Single-residue variants of a minibinder against CheW from Caulobacter

Target, chemotaxis protein CheW: MSARDYVTLRVGGHLFGLDALVVHDVFYPRNITPVPLAPPEIIGVLNLRGRIVTAVCARARLAMKPRDPAARPAKAVGLELGGDHYGLVVDEVESVVKLDPVDLIPPPDNLPVRWAEIIPGVFRLPEGLLVVLDASKLITGGAGHYGAAA
Starting binder, a 92-residue minibinder: NEEEDAEEDEKELEKLLEKLEKKADKDENLSEEEKEKFKKIAKKFLKKFKKLPPRRKKRVLKHLIDSVKDNGEESEDGLKDIGINMILLMRQ

Modelled complex:
Amino acid sequence: MSARDYVTLRVGGHLFGLDALVVHDVFYPRNITPVPLAPPEIIGVLNLRGRIVTAVCARARLAMKPRDPAARPAKAVGLELGGDHYGLVVDEVESVVKLDPVDLIPPPDNLPVRWAEIIPGVFRLPEGLLVVLDASKLITGGAGHYGAAA
Amino acid sequence: NEEEDAEEDEKELEKLLEKLEKKADKDENLSEEEKEKFKKIAKKFLKKFKKLPPRRKKRVLKHLIDSVKDNGEESEDGLKDIGINMILLMRQ
């Protein structure tokens, strides 16, 4: 396996990585319309330059507390999974780094059990751990999930 | 024609990148290392852009312009986000 690019982002103070192959862009999620009866992690839908995007809360998927309303505006990472468009709402997006998947190691035992279901592994970096997220499992919760817009 | 449109798109990109680099030089929230990283990304982006087919140049340029409007004018992280989007566009 050759090196891959990872988009790095912050959620609840932790550093996460997504394989850049599924990431289209970074944007500010604005004008989100709630979807009635949607699961709690679905913030709603928004129109991004003519596309309907389902906004998914990373904090909710990771069983974290909601963002402080006084904090800086949230960012979103645009994803395409199975032909559907999602915006993963995160606290910050930091950079793109190139890492070799051969260096991915199992998550340490001290991570929440809930994260283990959606974390294939971590990278040890000089500045700390980069926790890799499986985008598909993060968005769908491990089952077929429709993020269809209203 | 397509060749004239592609030349205009290249000039428009060059002007946009020059504007963004000047903005980076004046940004008090960016370190010198971050400013140089942005300039290296912009240089690589322009180089790859010049090799694109004319129709794809138009689409890529529009995507970058939209990214600048969404991210670049109001926030401390705007230039970093634009740099990330340039990297993502280069992969596509």
Nothing here has been tested at the bench: the structures, the contacts and every effect on binding are computed.

The first variant is D70Q, a swap in the binder's helix 3, and its predicted binding is essentially unchanged, so the starting design remains the parent. In the parent, the binder's Asp70 forms a salt bridge with the target's Arg49, a loop residue. Gln70 gives that up. It packs on the target's Phe27 instead, its side chain hydrogen-bonds to the backbone of Tyr28, and its own backbone hydrogen-bonds to Arg30. The binder's Asp66 also loses its salt bridge with Arg49. The new polar contacts probably offset the lost charge pairing.

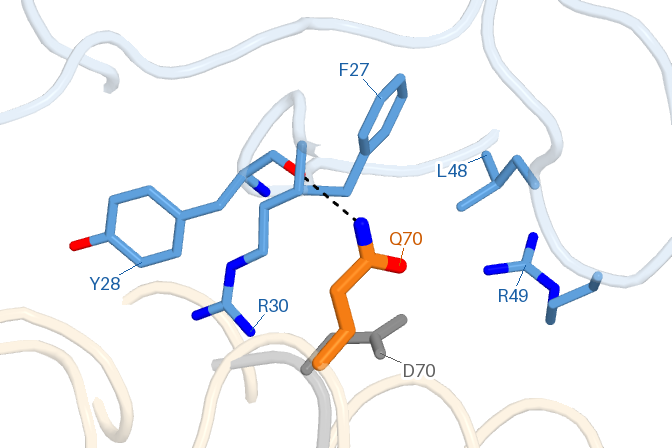
Close-up of D70Q with the old side chain in gray, the new one in orange and the target's Phe27, Tyr28, Arg30, Leu48 and Arg49 in blue. Here and below, any dashes link polar atoms that lie close in one sampled model; a bond that most other predictions lack is treated as absent in the text.

Next comes L88K, in the binder's helix 4, tried on the same parent. It is predicted to be strongly deleterious, and the parent stays. Leu88 packs on the target's Val23 and Asp25, at the start of an exposed strand. With Lys88 the model finds no dependable placement for the binder, so there are no new contacts to read. A likely reason is that a charged side chain is a poor replacement for a greasy one beside Val23.

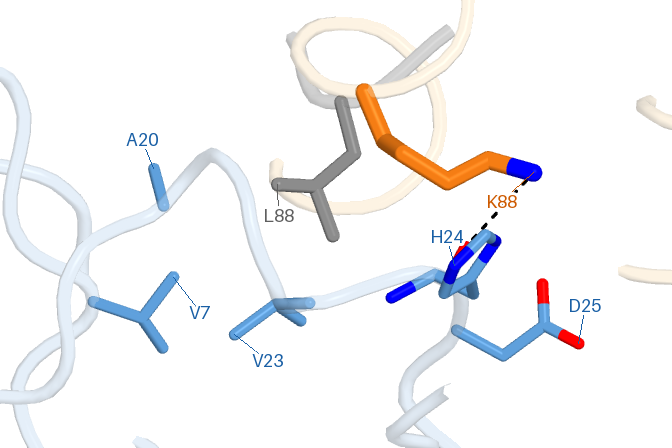
Close-up of L88K, with the target's Val7, Ala20, Val23, His24 and Asp25.

L88Y puts an aromatic ring at the same place. This variant is also a much poorer predicted binder, and the parent is kept. Again the contacts of Leu88 with the target's Val23 and Asp25 have no reliable successor, because the complex is not placed with confidence. Tyrosine is partly hydrophobic, so polarity alone may not be the problem; its larger size is a plausible cause.

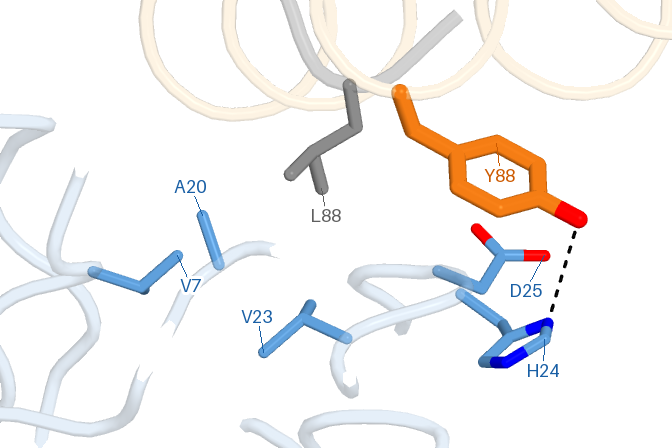
Close-up of L88Y, with the target's Val7, Ala20, Val23, His24 and Asp25.

I84V trims one carbon from a side chain one helical turn before Leu88. Predicted binding is reduced, plainly but not drastically, and the parent is unchanged. Ile84 packs on the target's Ser95 and Val96, both on a strand. Val84 still touches those two and adds Val93, so the listed contacts do not explain the loss. The smaller side chain may simply fill the space less well.

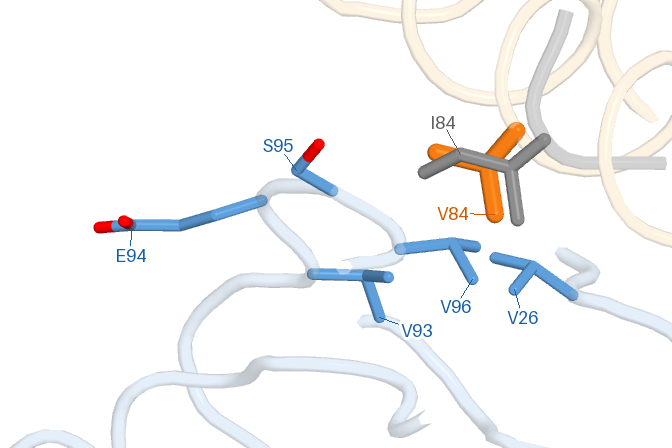
Close-up of I84V, with the target's Val26, Val93, Glu94, Ser95 and Val96.

D66P returns to helix 3, and it is a poorer predicted binder than the parent, which carries on. Asp66 packs on the target's Arg49 and pairs with its charge; Pro66 keeps the packing but cannot form the salt bridge. That loss may contribute, yet D70Q loses the same salt bridge at no predicted cost. Proline is also generally a poor fit within a helix, so the cause remains open.

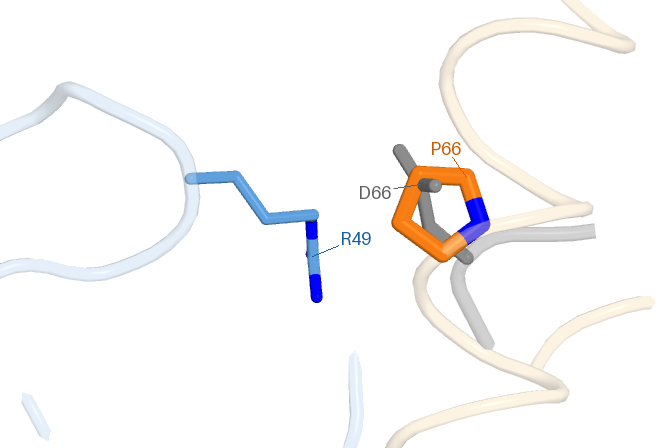
Close-up of D66P, with the target's Arg49.

L88S tests a small polar side chain at position 88. Predicted binding is sharply reduced, and the parent stands. The packing of Leu88 on the target's Val23 and Asp25 is not replaced by anything the model can place with confidence. Serine is both smaller and more polar than leucine, and either difference could account for the result.

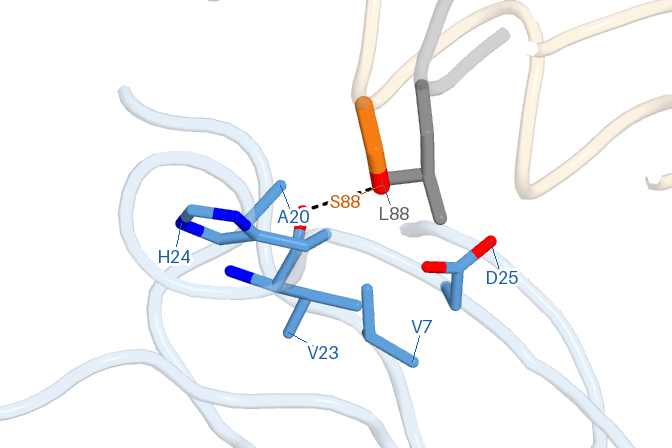
Close-up of L88S, with the target's Val7, Ala20, Val23, His24 and Asp25.

I84S makes the same kind of change at position 84, again from the unchanged parent. It is predicted to be strongly deleterious and is not adopted. Ile84 rests on the target's Ser95 and Val96, whereas Ser84 leaves the model without a trustworthy pose. Valine here costs less than serine, which suggests that this position depends on a hydrophobic side chain.

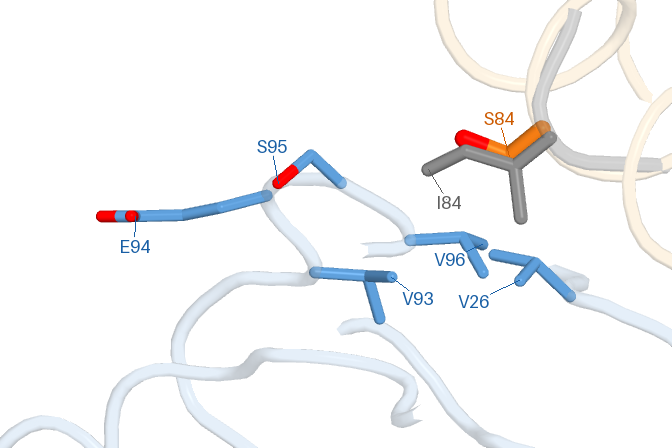
Close-up of I84S, with the target's Val26, Val93, Glu94, Ser95 and Val96.

With L88R, the long, positively charged side chain of arginine takes the place of Leu88. The variant is a far poorer predicted binder, so the parent is retained. As with lysine, no confident arrangement replaces the contacts with the target's Val23 and Asp25. The target's Asp25 might seem to invite a positive charge, but any such attraction evidently does not make up for the lost leucine in the model.

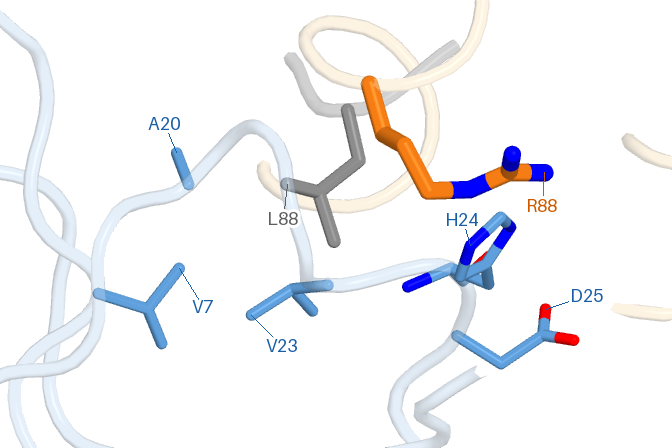
Close-up of L88R, with the target's Val7, Ala20, Val23, His24 and Asp25.

E76Y sits at the start of helix 4, and its predicted effect is neutral; the parent does not change. Glu76 makes only slight contact with the target's Arg72, a loop residue. Tyr76 packs on both Arg72 and the neighboring Pro73, yet this broader contact brings no predicted gain. The added packing may be too peripheral to matter much.

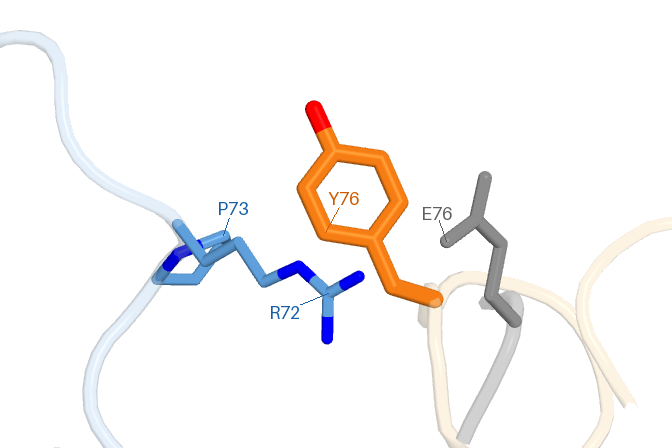
Close-up of E76Y, with the target's Arg72 and Pro73.

N85F replaces a polar residue of helix 4 with a large aromatic one. Predicted binding falls severely, and the parent is kept. Asn85 packs on the target's Asp25, and its side chain hydrogen-bonds to the backbone of Val26. Phe85 cannot make that hydrogen bond through its side chain, and the model offers no reliable pose for it. The loss of polarity and the added bulk are both reasonable suspects.

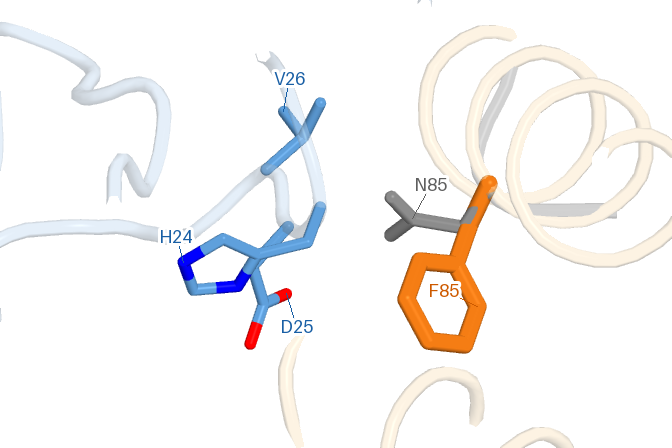
Close-up of N85F, with the target's His24, Asp25 and Val26.

I84R brings a charge to position 84. It is predicted to be strongly deleterious, and the parent remains in place. The contacts of Ile84 with the target's Ser95 and Val96 give way to no dependable placement at all. A charged side chain probably suits the surface around Val96 badly, in keeping with the result for serine.

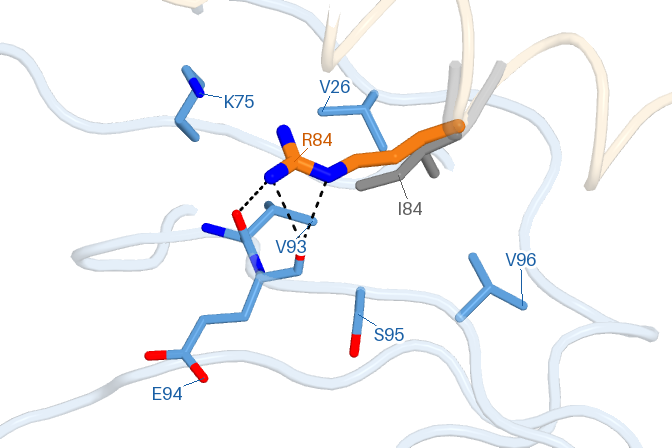
Close-up of I84R, with the target's Val26, Lys75, Val93, Glu94, Ser95 and Val96.

N85K keeps position 85 polar but adds length and a positive charge. This variant is a poorer predicted binder, though less severely so than N85F, and the parent stays. Lys85 forms a salt bridge with the target's Asp25, and its side chain hydrogen-bonds to the backbone of His24. The hydrogen bond to the backbone of Val26 is gone, and the binder's Leu88 no longer packs on Asp25. The new charge pairing seems not to repay those losses.

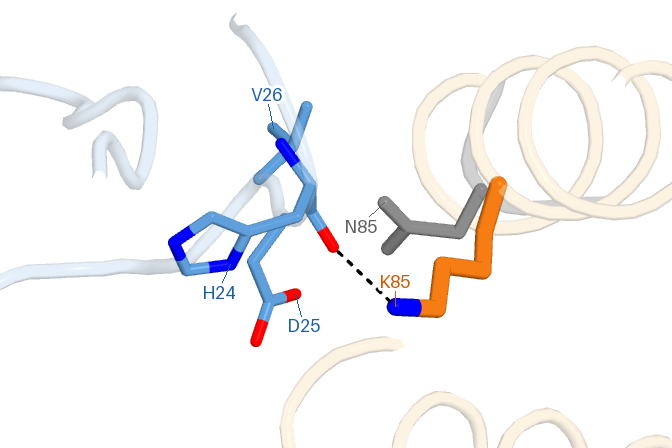
Close-up of N85K, with the target's His24, Asp25 and Val26.

D70N revisits position 70 with the shorter amide side chain, and predicted binding is improved, so D70N becomes the new parent. Like Gln70, Asn70 exchanges the salt bridge with the target's Arg49 for packing on Phe27, a side-chain hydrogen bond to the backbone of Tyr28 and a backbone hydrogen bond to Arg30. Asp66 again loses its salt bridge with Arg49. What differs from D70Q lies nearby: the binder's His63 now hydrogen-bonds to the target's Asp25 and packs on Arg49, and the binder's Asp81 packs on Lys75. Those extra contacts may account for the advantage over glutamine.

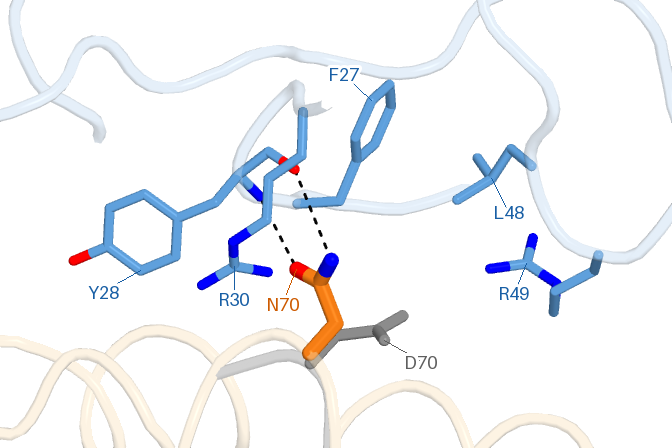
Close-up of D70N, with the target's Phe27, Tyr28, Arg30, Leu48 and Arg49.

L88A is built on the D70N parent, and it is a much poorer predicted binder, so it is dropped. This time the complex can be read. Ala88 packs only on the target's His24, whereas Leu88 reaches Val23 and Asp25. The binder's Arg91 also loses its packing on the target's Ala20 and lies close to Lys98, which carries a like charge. The small methyl group probably leaves too little hydrophobic contact.

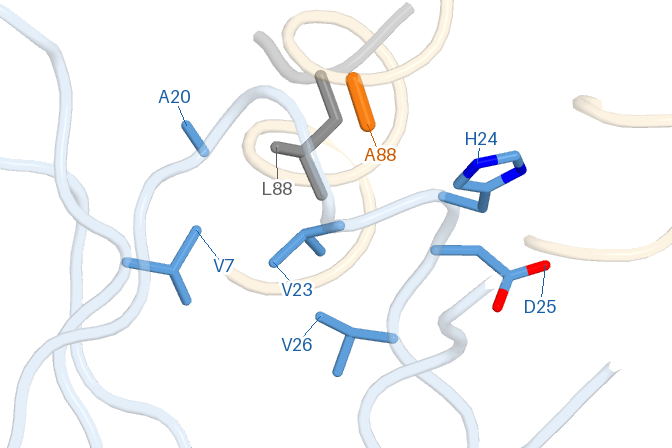
Close-up of L88A, with the target's Val7, Ala20, Val23, His24, Asp25 and Val26.

N71L, also on the D70N parent, changes the next residue along helix 3. It is predicted to be beneficial, and the parent now carries D70N + N71L. The side chain of Asn71 hydrogen-bonds to the backbone of the target's Val26. Leu71 forgoes that bond and packs on Phe27 and Tyr28, while the binder's Asn70 gains packing on Tyr28. Hydrophobic contact with two aromatic residues probably outweighs the single hydrogen bond.

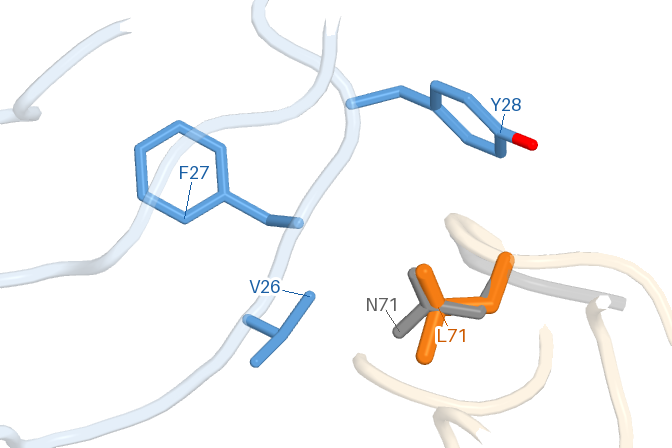
Close-up of N71L, with the target's Val26, Phe27 and Tyr28.

N70F asks whether the new parent would accept an aromatic ring at position 70. Predicted binding is sharply reduced, and the parent is kept. Asn70 packs on the target's Phe27 and Tyr28 and hydrogen-bonds to the backbone of Tyr28 and to Arg30. Phe70 retains only marginal contact with Tyr28. Over on helix 4, the binder's Ile84 shifts its packing from Val96 to Val93. The loss of the polar contacts is the likeliest reason, since phenylalanine has no side-chain group to restore the bond to Tyr28.

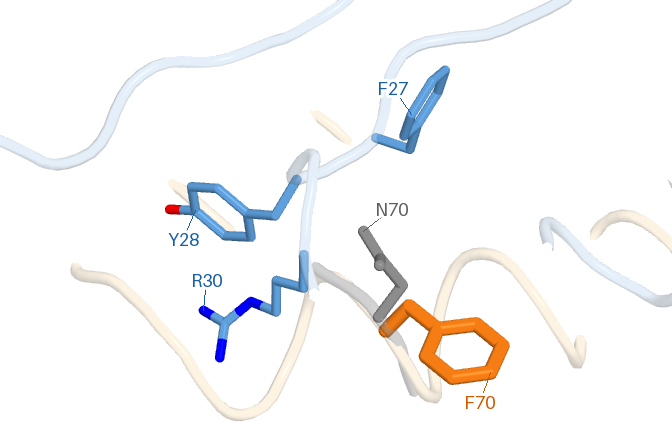
Close-up of N70F, with the target's Phe27, Tyr28 and Arg30.

D27N lies in a binder loop, away from the interface, and removes a negative charge. It is a better predicted binder than the parent and is carried forward. Neither Asp27 nor Asn27 holds a steady contact with the target. The changes elsewhere are losses: the binder's Asp77 gives up its salt bridge with the target's Lys75, and Asp81 stops packing on that lysine, though its salt bridge there remains. The contacts therefore do not explain the gain.

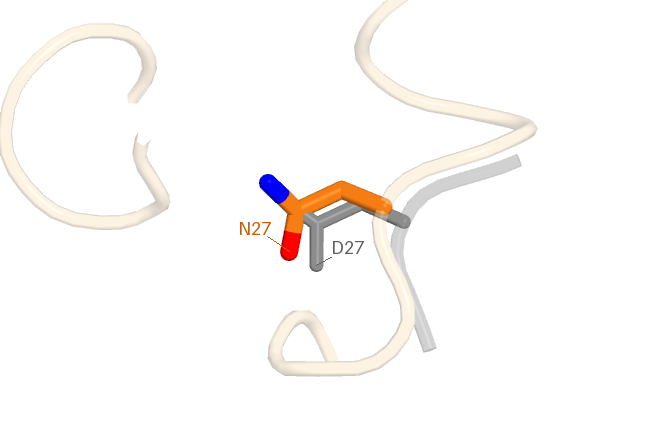
Close-up of D27N, where no target residue lies close enough to be drawn.

The best design overall is the starting binder with D70N + N71L + D27N, and its predicted binding is far better than that of the start.

Best design: NEEEDAEEDEKELEKLLEKLEKKADKNENLSEEEKEKFKKIAKKFLKKFKKLPPRRKKRVLKHLIDSVKNLGEESEDGLKDIGINMILLMRQ

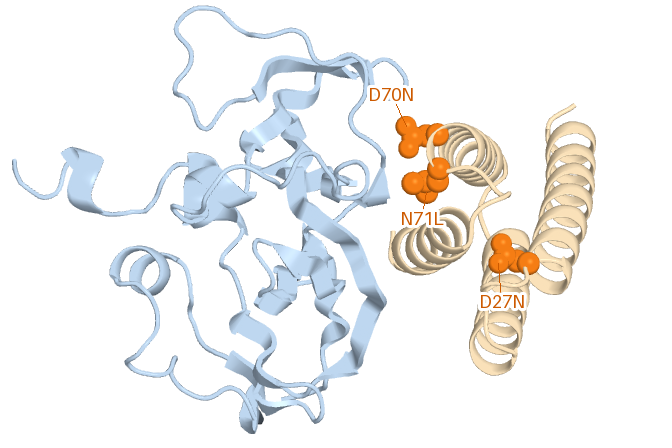
The whole complex of the best design, with the target in pale blue, the binder in pale orange and the side chains of D27N, D70N and N71L as orange spheres.

For this target, the predictions favor a binder that lays two helices against the strand running from His24 to Phe27 and the loop residues beside it. On helix 4, position 88 should stay leucine, facing the target's Val23, His24 and Asp25: lysine, arginine, serine, tyrosine and alanine are all strongly unfavorable there. Position 84 wants a hydrophobic side chain against Ser95 and Val96, with isoleucine preferred to valine, and serine and arginine to be avoided. Position 85 is best left as asparagine, which can bond to the backbone of Val26; lysine is worse and phenylalanine much worse.

On helix 3, position 70 favors a compact amide near Phe27, Tyr28 and Arg30. Asparagine improves on aspartate, glutamine merely matches it, and phenylalanine is to be avoided once asparagine is in place. Position 71 prefers leucine to asparagine, against Phe27 and Tyr28. Proline is unfavorable at position 66, but that does not prove the salt bridge to Arg49 essential, since the best design lacks it. Extra aromatic contact with Arg72 and Pro73 from position 76 appears to add nothing. The benefit of asparagine at position 27 is best treated as an unexplained prediction. The binder's Arg91, which pairs with the target's Asp5, and Asp81, which pairs with Lys75, also belong to the modelled interface, but neither has been varied, so their importance is still an open question.